# Nanobody variants against dynein axonemal light chain 4

The target is dynein axonemal light chain 4 from pig (Sus scrofa).

Target sequence: MGETEGKKDEADYKRLQTFPLVRHSDMPEEMRVETMELCVTACEKFSNNNESAAKMIKETMDKKFGSSWHVVIGEGFGFEITHEVKNLLYLYFGGTLAVCVWKCS

Starting nanobody, numbered sequentially along the chain: EVQLLESGGGEVQPGGSLRLSCAASGSPVSSNAMSWYRQAPGKQREWVSTITIGGDTFYAESVKGRFTISRDNAKNTLYLQMSSLRAEDTAVYYCARLVLRPGEGSSGPYYWGQGTLVTVKP

The predicted pose of the binder on its target:
């Protein structure tokens, strides 16, 4: 109890530095790596603006892999989507921020 | 194992230039995203720039137009060319490799270098 509380700043730092956790993806490995790379970069660049991060991800994915891509970023909401096979990436960034990227025409 | 060694830091006058280098071993600099971060005394580590596998580059707004990230795949080295340096750029600069594959094993999202200090005199 006190040990975890006494290390709050350390634990918060480690969560912010934690590997993006892939919750689910059916992307081929190269595509998944590139998409994860983009997601992390967008969230770093727009750390205080999820809408801007999502826009960057969508626009880049549309250019690289064809339209139409969709992106949600946030905490504390539910969602349900339909996606084209091999075109889904769902991950957590920084432990609490959900990022879901999918293609659906 | 991936190891990253930064160099090229030093003291410089405002408006000056420096080029930071990050010599990598254990993995090609081109095989994953490579980034620069910096940390000023008493502040949180902040993202500066990233170069992707495909060579696309991105910058924090505070350095855009002044800093250029690049890599030399033959030398396995990442660079940060810094120009028009300001007092606010004073920090320890870290090279970082983003870990994107679960099997690569790491206690965090990045392999980090030890850092190189850049001081911009007032």
């Amino acid at each position: 109890m006190g040990e975890t509380e006494g290390k709050k700043d350390e634990a918060d730092y480690k969560r912010l530095q934690t590997f993006p956790l892939v919750r689910h993806s059916d992307m081929p490995e190269e595509m998944r790596v590139e998409t994860m790379e983009l997601c992390v970069t967008a969230c770093e660049k727009f750390s205080n603006n999820n809408e801007s991060a999502a826009k960057m991800i969508k626009e880049t994915m549309d250019k690289k892999f064809g339209s139409s891509w969709h992106v949600v970023i946030g905490e504390g909401f539910g969602f349900e989507i339909t996606h084209e096979v091999k075109n889904l990436l769902y991950l957590y960034f920084g432990g609490t921020l959900a990022v879901c990227v999918w293609k659906c025409s | 194992e991936v190891q990253l060694l930064e160099s090229g830091g030093g003291e410089v006058q405002p408006g000056g230039s420096l080029r930071l280098s990050c010599a990598a071993s254990g993995s090609p600099v081109s095989s994953n995203a490579m980034s620069w971060y910096r940390q000023a005394p008493g502040k949180q580590r902040e993202w500066v720039s990233t170069i992707t596998i495909g060579g696309d580059t991105f910058y924090a707004e505070s350095v855009k137009g002044r800093f250029t990230i690049s890599r030399d795949n033959a030398k396995n080295t990442l660079y940060l060319q810094m120009s028009s340096l300001r007092a606010e750029d004073t920090a320890v600069y870290y090279c970082a490799r983003l870990v994107l594959r679960p099997g690569e094993g790491s206690s965090g999202p990045y392999y980090w270098g030890q850092g190189t200090l850049v001081t911009v005199k007032p």

All structures and shifts in binding described here come from calculation, not experiment.

## CDR3 and CDR2 contacts

Step 1 puts p.Gly108Phe into CDR3 of the starting template. Predicted binding is much weaker. Gly108 only grazes target Gln17, and with phenylalanine the nanobody cannot be placed reliably. The loop may need glycine's small size or backbone freedom here, though no dependable contacts confirm it.

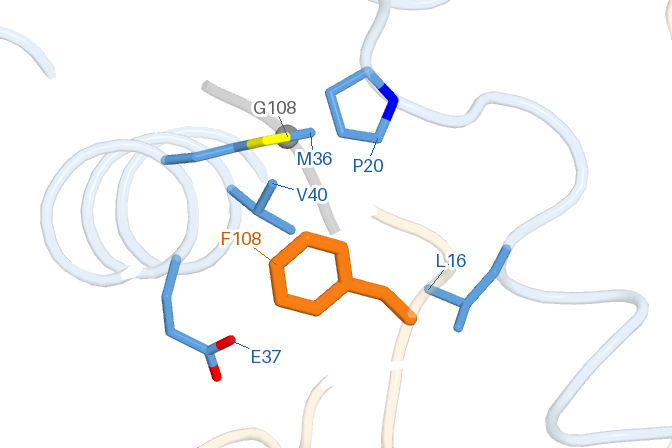
The p.Gly108Phe site, old binder overlaid on the new pose, with the old side chain gray, the new one orange, and target Leu16, Pro20, Met36, Glu37 and Val40 blue. Only one of the repeated predictions is pictured each time, with dashes for its possible hydrogen bonds; the text goes by what most predictions agree on, which may be fewer bonds.

Step 2 pairs p.Val99Gln with p.Pro109Ser in CDR3, and computed binding hardly moves. Either residue at position 99 just brushes target Phe19. Pro109 rests on target Gln17 and Thr18, whereas serine meets Phe19 in a shifted pose, apparently an even trade. Neither mutation is kept.

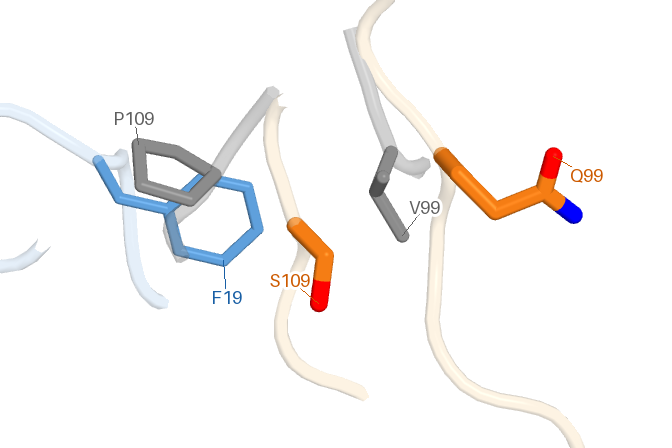
Overlay of p.Pro109Ser and p.Val99Gln beside target Phe19.

Step 3, p.Thr52Tyr in CDR2, is predicted to weaken binding. Threonine lies against target Glu37. Tyrosine reaches along that helix to Leu38 and Thr41 and hydrogen bonds to its backbone, but the pose moves and binder Ile53 loses its packing and backbone hydrogen bond with Glu37. Accommodating the ring may cost more than it returns, and Thr52 stays.

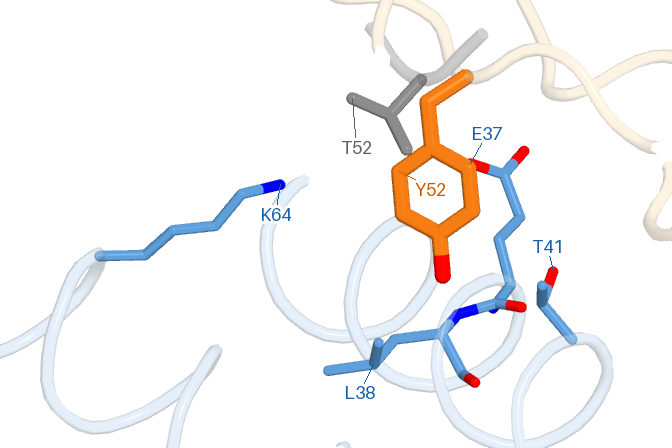
The p.Thr52Tyr site with target Glu37, Leu38, Thr41 and Lys64.

Step 4 makes p.Pro102Trp in CDR3. Predicted binding is essentially unchanged. Proline skims target Phe19 and Arg32, while tryptophan settles against Val22 and Arg32 as the pose shifts. The added packing brings no evident benefit, and the template stands.

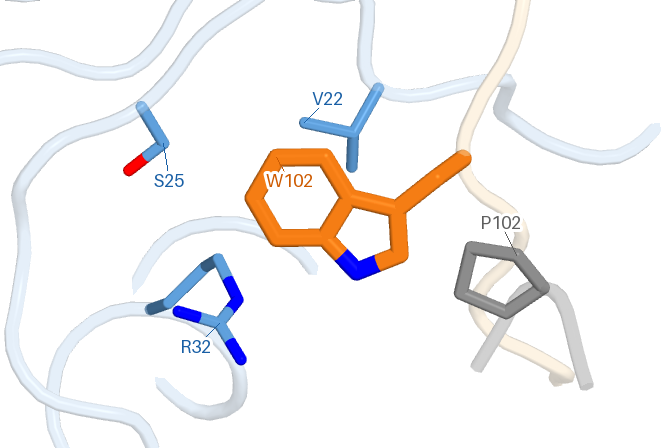
Overlay of p.Pro102Trp near target Val22, Ser25 and Arg32.

Step 5, p.Ile53Arg in CDR2, is predicted to strengthen binding. Isoleucine contacts target Glu37 through packing and a backbone hydrogen bond. Arginine instead forms salt bridges with target Glu30 and Glu34, and the adjusted pose brings binder Val99 against target Met36 and Glu37. A long, positive side chain plausibly suits this acidic stretch of helix. The variant becomes the template.

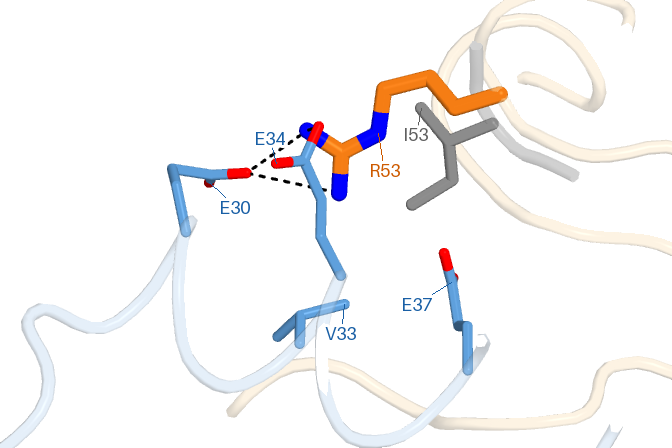
The p.Ile53Arg site with target Glu30, Val33, Glu34 and Glu37.

## The target's helices and Phe19 loop

Step 6 combines p.Asn32Tyr in CDR1 with p.Pro102Tyr and p.Tyr110Lys in CDR3. Computed binding goes down. Position 102 leaves target Glu29 to lie on Val22 and hydrogen bond to Arg32. Position 32 loses its faint touch on target Glu37, and Lys110 finds no lasting partner where tyrosine covers target Phe19 and Pro20. Losing that aromatic packing is a possible cause, but the mutations are not separated. All are dropped.

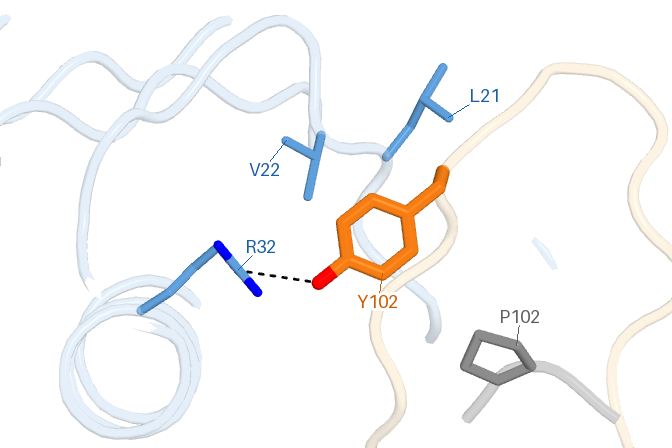
Overlay of p.Pro102Tyr near target Leu21, Val22 and Arg32.

Step 7, p.Tyr59Glu in CDR2, is disfavored by the calculation. Tyr59 has no persistent target contact in this template, and glutamate gains a backbone hydrogen bond to target Lys45. However, the nanobody shifts, breaking the bridge from Arg53 to target Glu34 and lifting Leu98 and Val99 off target Val40 and Met36. The cost seems indirect, and tyrosine remains.

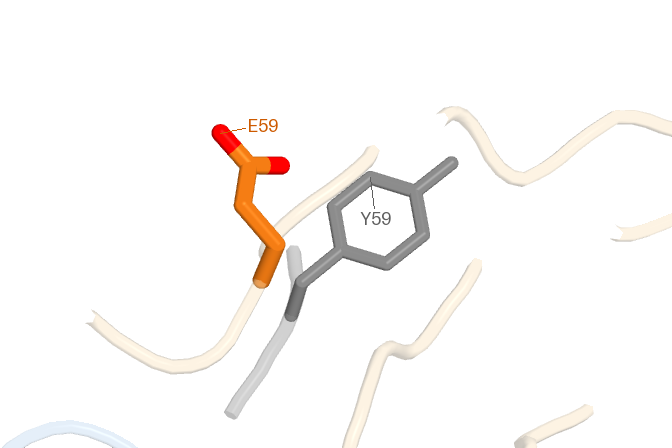
The p.Tyr59Glu site, with no target residue near enough to draw.

Step 8 introduces p.Pro109Met in CDR3, leaving predicted binding about level. Proline sits on target Phe19 and Pro20. Methionine spreads over target Leu16, Gln17, Pro20 and Val40 and adds a main-chain hydrogen bond with Gln17. Losses elsewhere, including the bridge from Arg53 to target Glu34, may cancel these gains. The template is unchanged.

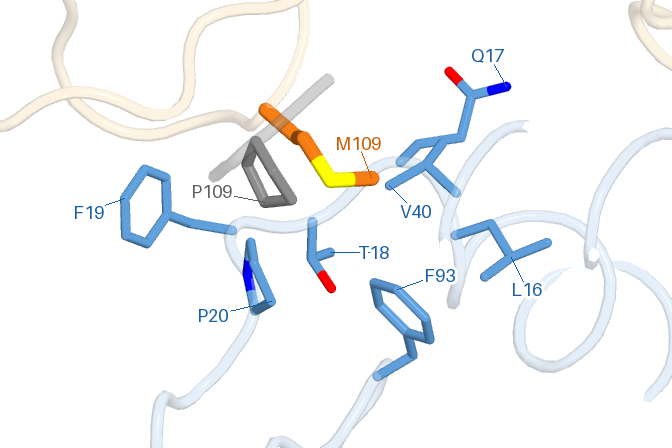
The p.Pro109Met site with target Leu16 through Pro20, Val40 and Phe93.

Step 9 alters all three CDRs with p.Ala33Arg, p.Arg53Lys and p.Tyr110Asn. The set is predicted to destabilize the complex severely. In the template, Ala33 lies against target Glu37, Arg53 pairs with target Glu30 and Glu34, and Tyr110 covers target Phe19 and Pro20. The variant has no trustworthy pose and is discarded. Crowding at position 33 is conceivable, but no single mutation can be blamed.

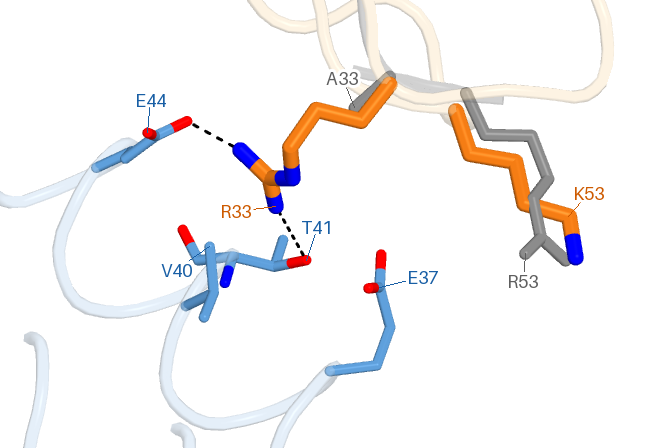
Overlay of p.Ala33Arg and p.Arg53Lys with target Glu37, Val40, Thr41 and Glu44.

With p.Phe58Glu in CDR2, step 10 gives weaker predicted binding. Phenylalanine lies across target Thr41, Lys45 and Met56. Glutamate still touches Thr41 and Met56 and forms a salt bridge with Lys45, yet binder Leu98 and Val99 lose packing as the pose moves. This partly nonpolar patch seems better served by a ring than by a charge pair, and glutamate is not retained.

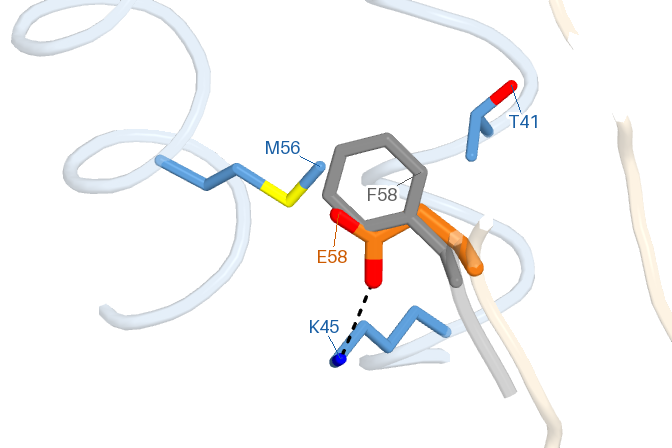
The p.Phe58Glu site with target Thr41, Lys45 and Met56.

## The target's Val22 strand and neighboring helices

Step 11 changes CDR3 through p.Arg101Pro, p.Pro102Tyr and p.Pro109Phe. Computed binding goes up. Arg101 bridges to target Glu30 and touches Val33, whereas Pro101 nestles against the nonpolar target residues Pro20, Val22 and Met36. Position 102 exchanges packing on target Glu29 for a backbone hydrogen bond to Arg32. Position 109 leaves target Phe19 and Pro20 without finding a stable replacement.

In the resulting pose, binder Gly105 and Gly108 make main-chain hydrogen bonds with target Val22 and Pro20, and binder Asp56 gains a salt bridge to target Lys64. A better fit of CDR3 along the strand may explain the gain, though the credit belongs to the group. All three mutations enter the template.

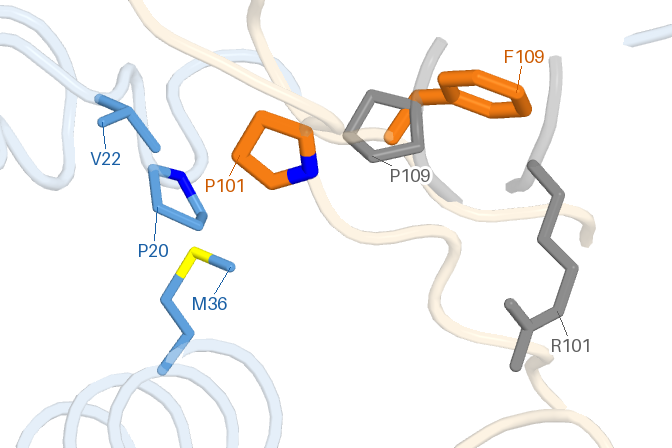
Overlay of p.Arg101Pro and p.Pro109Phe with target Pro20, Val22 and Met36.

Step 12 joins p.Glu104Leu and p.Tyr110Val in CDR3, a pair the calculation disfavors. Glu104 hydrogen bonds to target His24 and the backbone of Ser25, while leucine offers only packing against Arg23 and His24. The shorter Val110 loses tyrosine's contact with target Phe19. Either the missing polar bonds or the missing ring could matter, and neither mutation is carried forward.

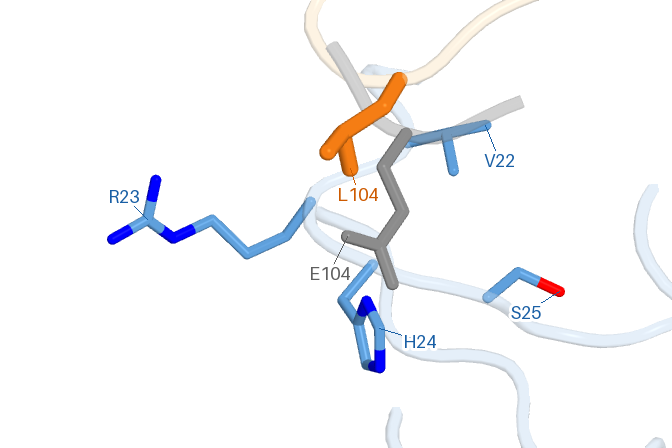
The p.Glu104Leu site with target Val22, Arg23, His24 and Ser25.

Step 13, p.Thr52Lys in CDR2, makes no appreciable difference to computed binding. Lysine leans on target Glu37 as threonine does, without forming a salt bridge. The neighboring Arg53 regains its bridge to target Glu34 but gives up packing on Val33 and a backbone hydrogen bond to Glu37. A flexible chain may fit here more easily than tyrosine's ring. The template keeps threonine.

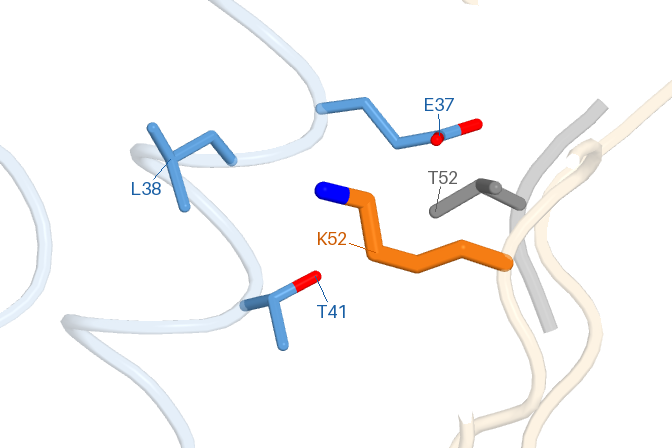
The p.Thr52Lys site with target Glu37, Leu38 and Thr41.

Step 14 applies p.Ala33His, p.Arg53Val and p.Tyr110Met across the CDRs. Predicted binding is far weaker. The replaced residues contact the target at Glu30, Val33, Glu37 and Phe19, and no reliable pose emerges to show what their substitutes do. Step 9 changes the same positions with a similar result, suggesting that at least one is sensitive without revealing which. The set is dropped.

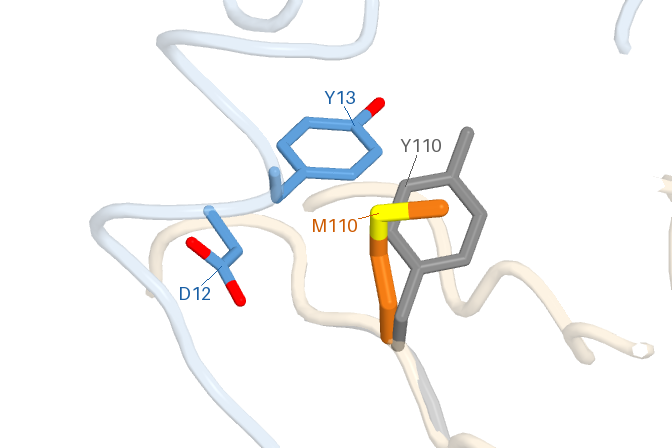
Overlay of p.Tyr110Met near target Asp12 and Tyr13.

Step 15 brings p.Gly105Ala, p.Gly108Ala and p.Tyr110Arg into CDR3, and computed binding goes down sharply. The glycines' main-chain hydrogen bonds to target Val22 and Pro20 disappear, although Ala108 still touches Phe19 and Pro20. Arg110 keeps contact with target Phe19 and bridges to Asp12 and Glu44, but sits near the like-charged Arg15. Together with step 1, this suggests that the loop needs glycine at 108, although the other mutations may contribute. The template stands.

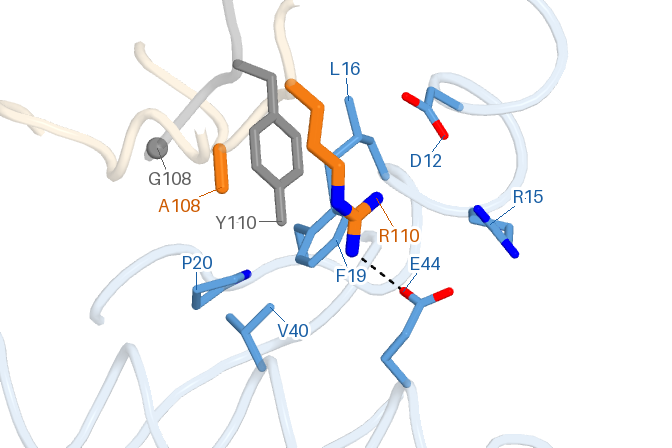
The p.Tyr110Arg and p.Gly108Ala sites with target residues including Asp12, Arg15, Phe19, Pro20 and Glu44.

Step 16, comprising p.Pro101Tyr, p.Tyr102Thr and p.Gly105Ser in CDR3, is predicted to destabilize the complex. Tyr101 loses proline's hold on target Pro20, Val22 and Met36. Position 102 switches its hydrogen bond from target Arg32 to Glu29, and Ser105 only skims the strand to which glycine bonds. Binder Glu104 also lets go of target His24 and Ser25, so the loop appears to peel away. None of these mutations is kept.

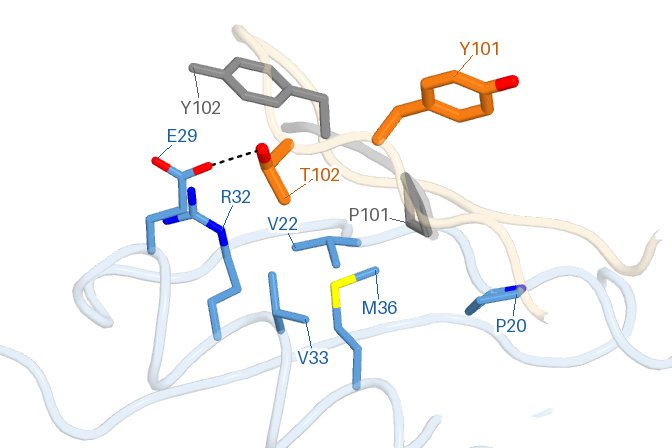
The p.Tyr102Thr and p.Pro101Tyr sites with target Pro20, Val22, Glu29, Arg32, Val33 and Met36.

Step 17 couples p.Arg53Leu in CDR2 with p.Tyr102Lys in CDR3. Predicted binding is weaker. Lys102 preserves the backbone hydrogen bond to target Arg32. Leu53 preserves the contacts with target Glu37 but loses the Glu30 salt bridge and Val33 packing. In light of step 5, losing arginine is the likelier cause, and the pair is set aside.

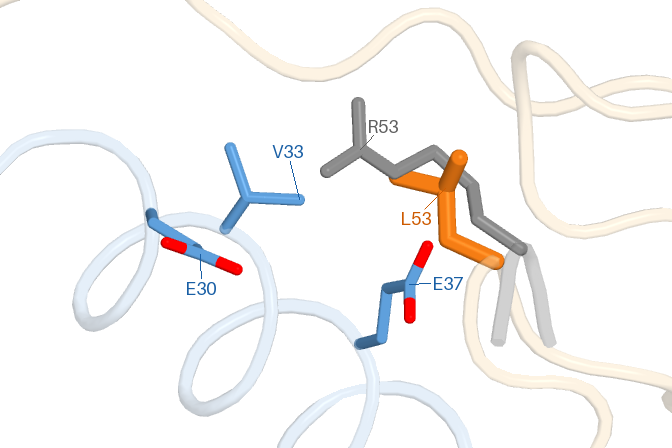
The p.Arg53Leu site with target Glu30, Val33 and Glu37.

Step 18 combines p.Phe58Tyr in CDR2 with p.Ser107Pro in CDR3 and is slightly favored by the calculation. Tyrosine maintains the ring's packing on target Thr41 and Met56. Proline rests on target Leu21, which serine only brushes, while binder Ser106 loses a main-chain hydrogen bond to target Val22. The added packing may account for the small gain, but neither mutation is tested alone. Both are kept.

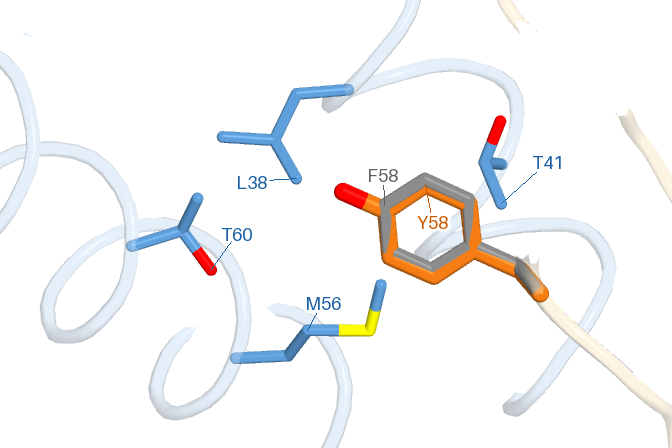
The p.Phe58Tyr site with target Leu38, Thr41, Met56 and Thr60.

## The whole interface

The best design of the series carries p.Ile53Arg, p.Phe58Tyr, p.Arg101Pro, p.Pro102Tyr, p.Ser107Pro and p.Pro109Phe. Its predicted binding is much stronger than that of the starting nanobody, and its interface is modelled with confidence.

Final sequence: EVQLLESGGGEVQPGGSLRLSCAASGSPVSSNAMSWYRQAPGKQREWVSTITRGGDTYYAESVKGRFTISRDNAKNTLYLQMSSLRAEDTAVYYCARLVLPYGEGSPGFYYWGQGTLVTVKP

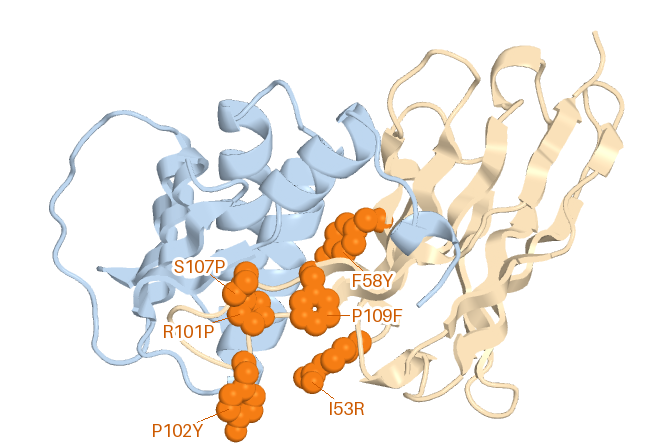
The whole final complex, with the target pale blue, the binder pale orange and side chains that differ from the start as orange spheres.

Along the target helix from Glu30 to Lys45, the predictions favor a binder that matches the local chemistry. The clearest single preference is arginine at position 53, facing target Glu30. An aromatic ring at 58 suits target Thr41 and Met56, and the nonpolar Leu98 and Leu100 cover target Val40, Val33 and Met36. Ala33 and Thr52 sit against target Glu37. The framework residues Tyr37 and Trp47 meet target Glu44, and Asp56 pairs with target Lys64, although these three and the two leucines are never varied.

At the target strand, the predictions favor a CDR3 that lies close enough to pair backbones, with glycine at 105 and 108. Prolines at 101 and 107 supply compact nonpolar packing, Glu104 hydrogen bonds to target His24 and Ser25, and the ring of Tyr110 rests on target Phe19. Most of this evidence comes from grouped mutations: every variant that replaces Tyr110 is disfavored, for example, but none replaces it alone. Positions 102 and 109 appear more tolerant.

The calculations argue against a bulky ring at 52 or 108, glutamate at 58 or 59, an aliphatic residue at 53, and enlarging Ala33 while replacing Arg53 and Tyr110. They tend to favor a new salt bridge or extra packing only when the nanobody also keeps its fit against the rest of the target.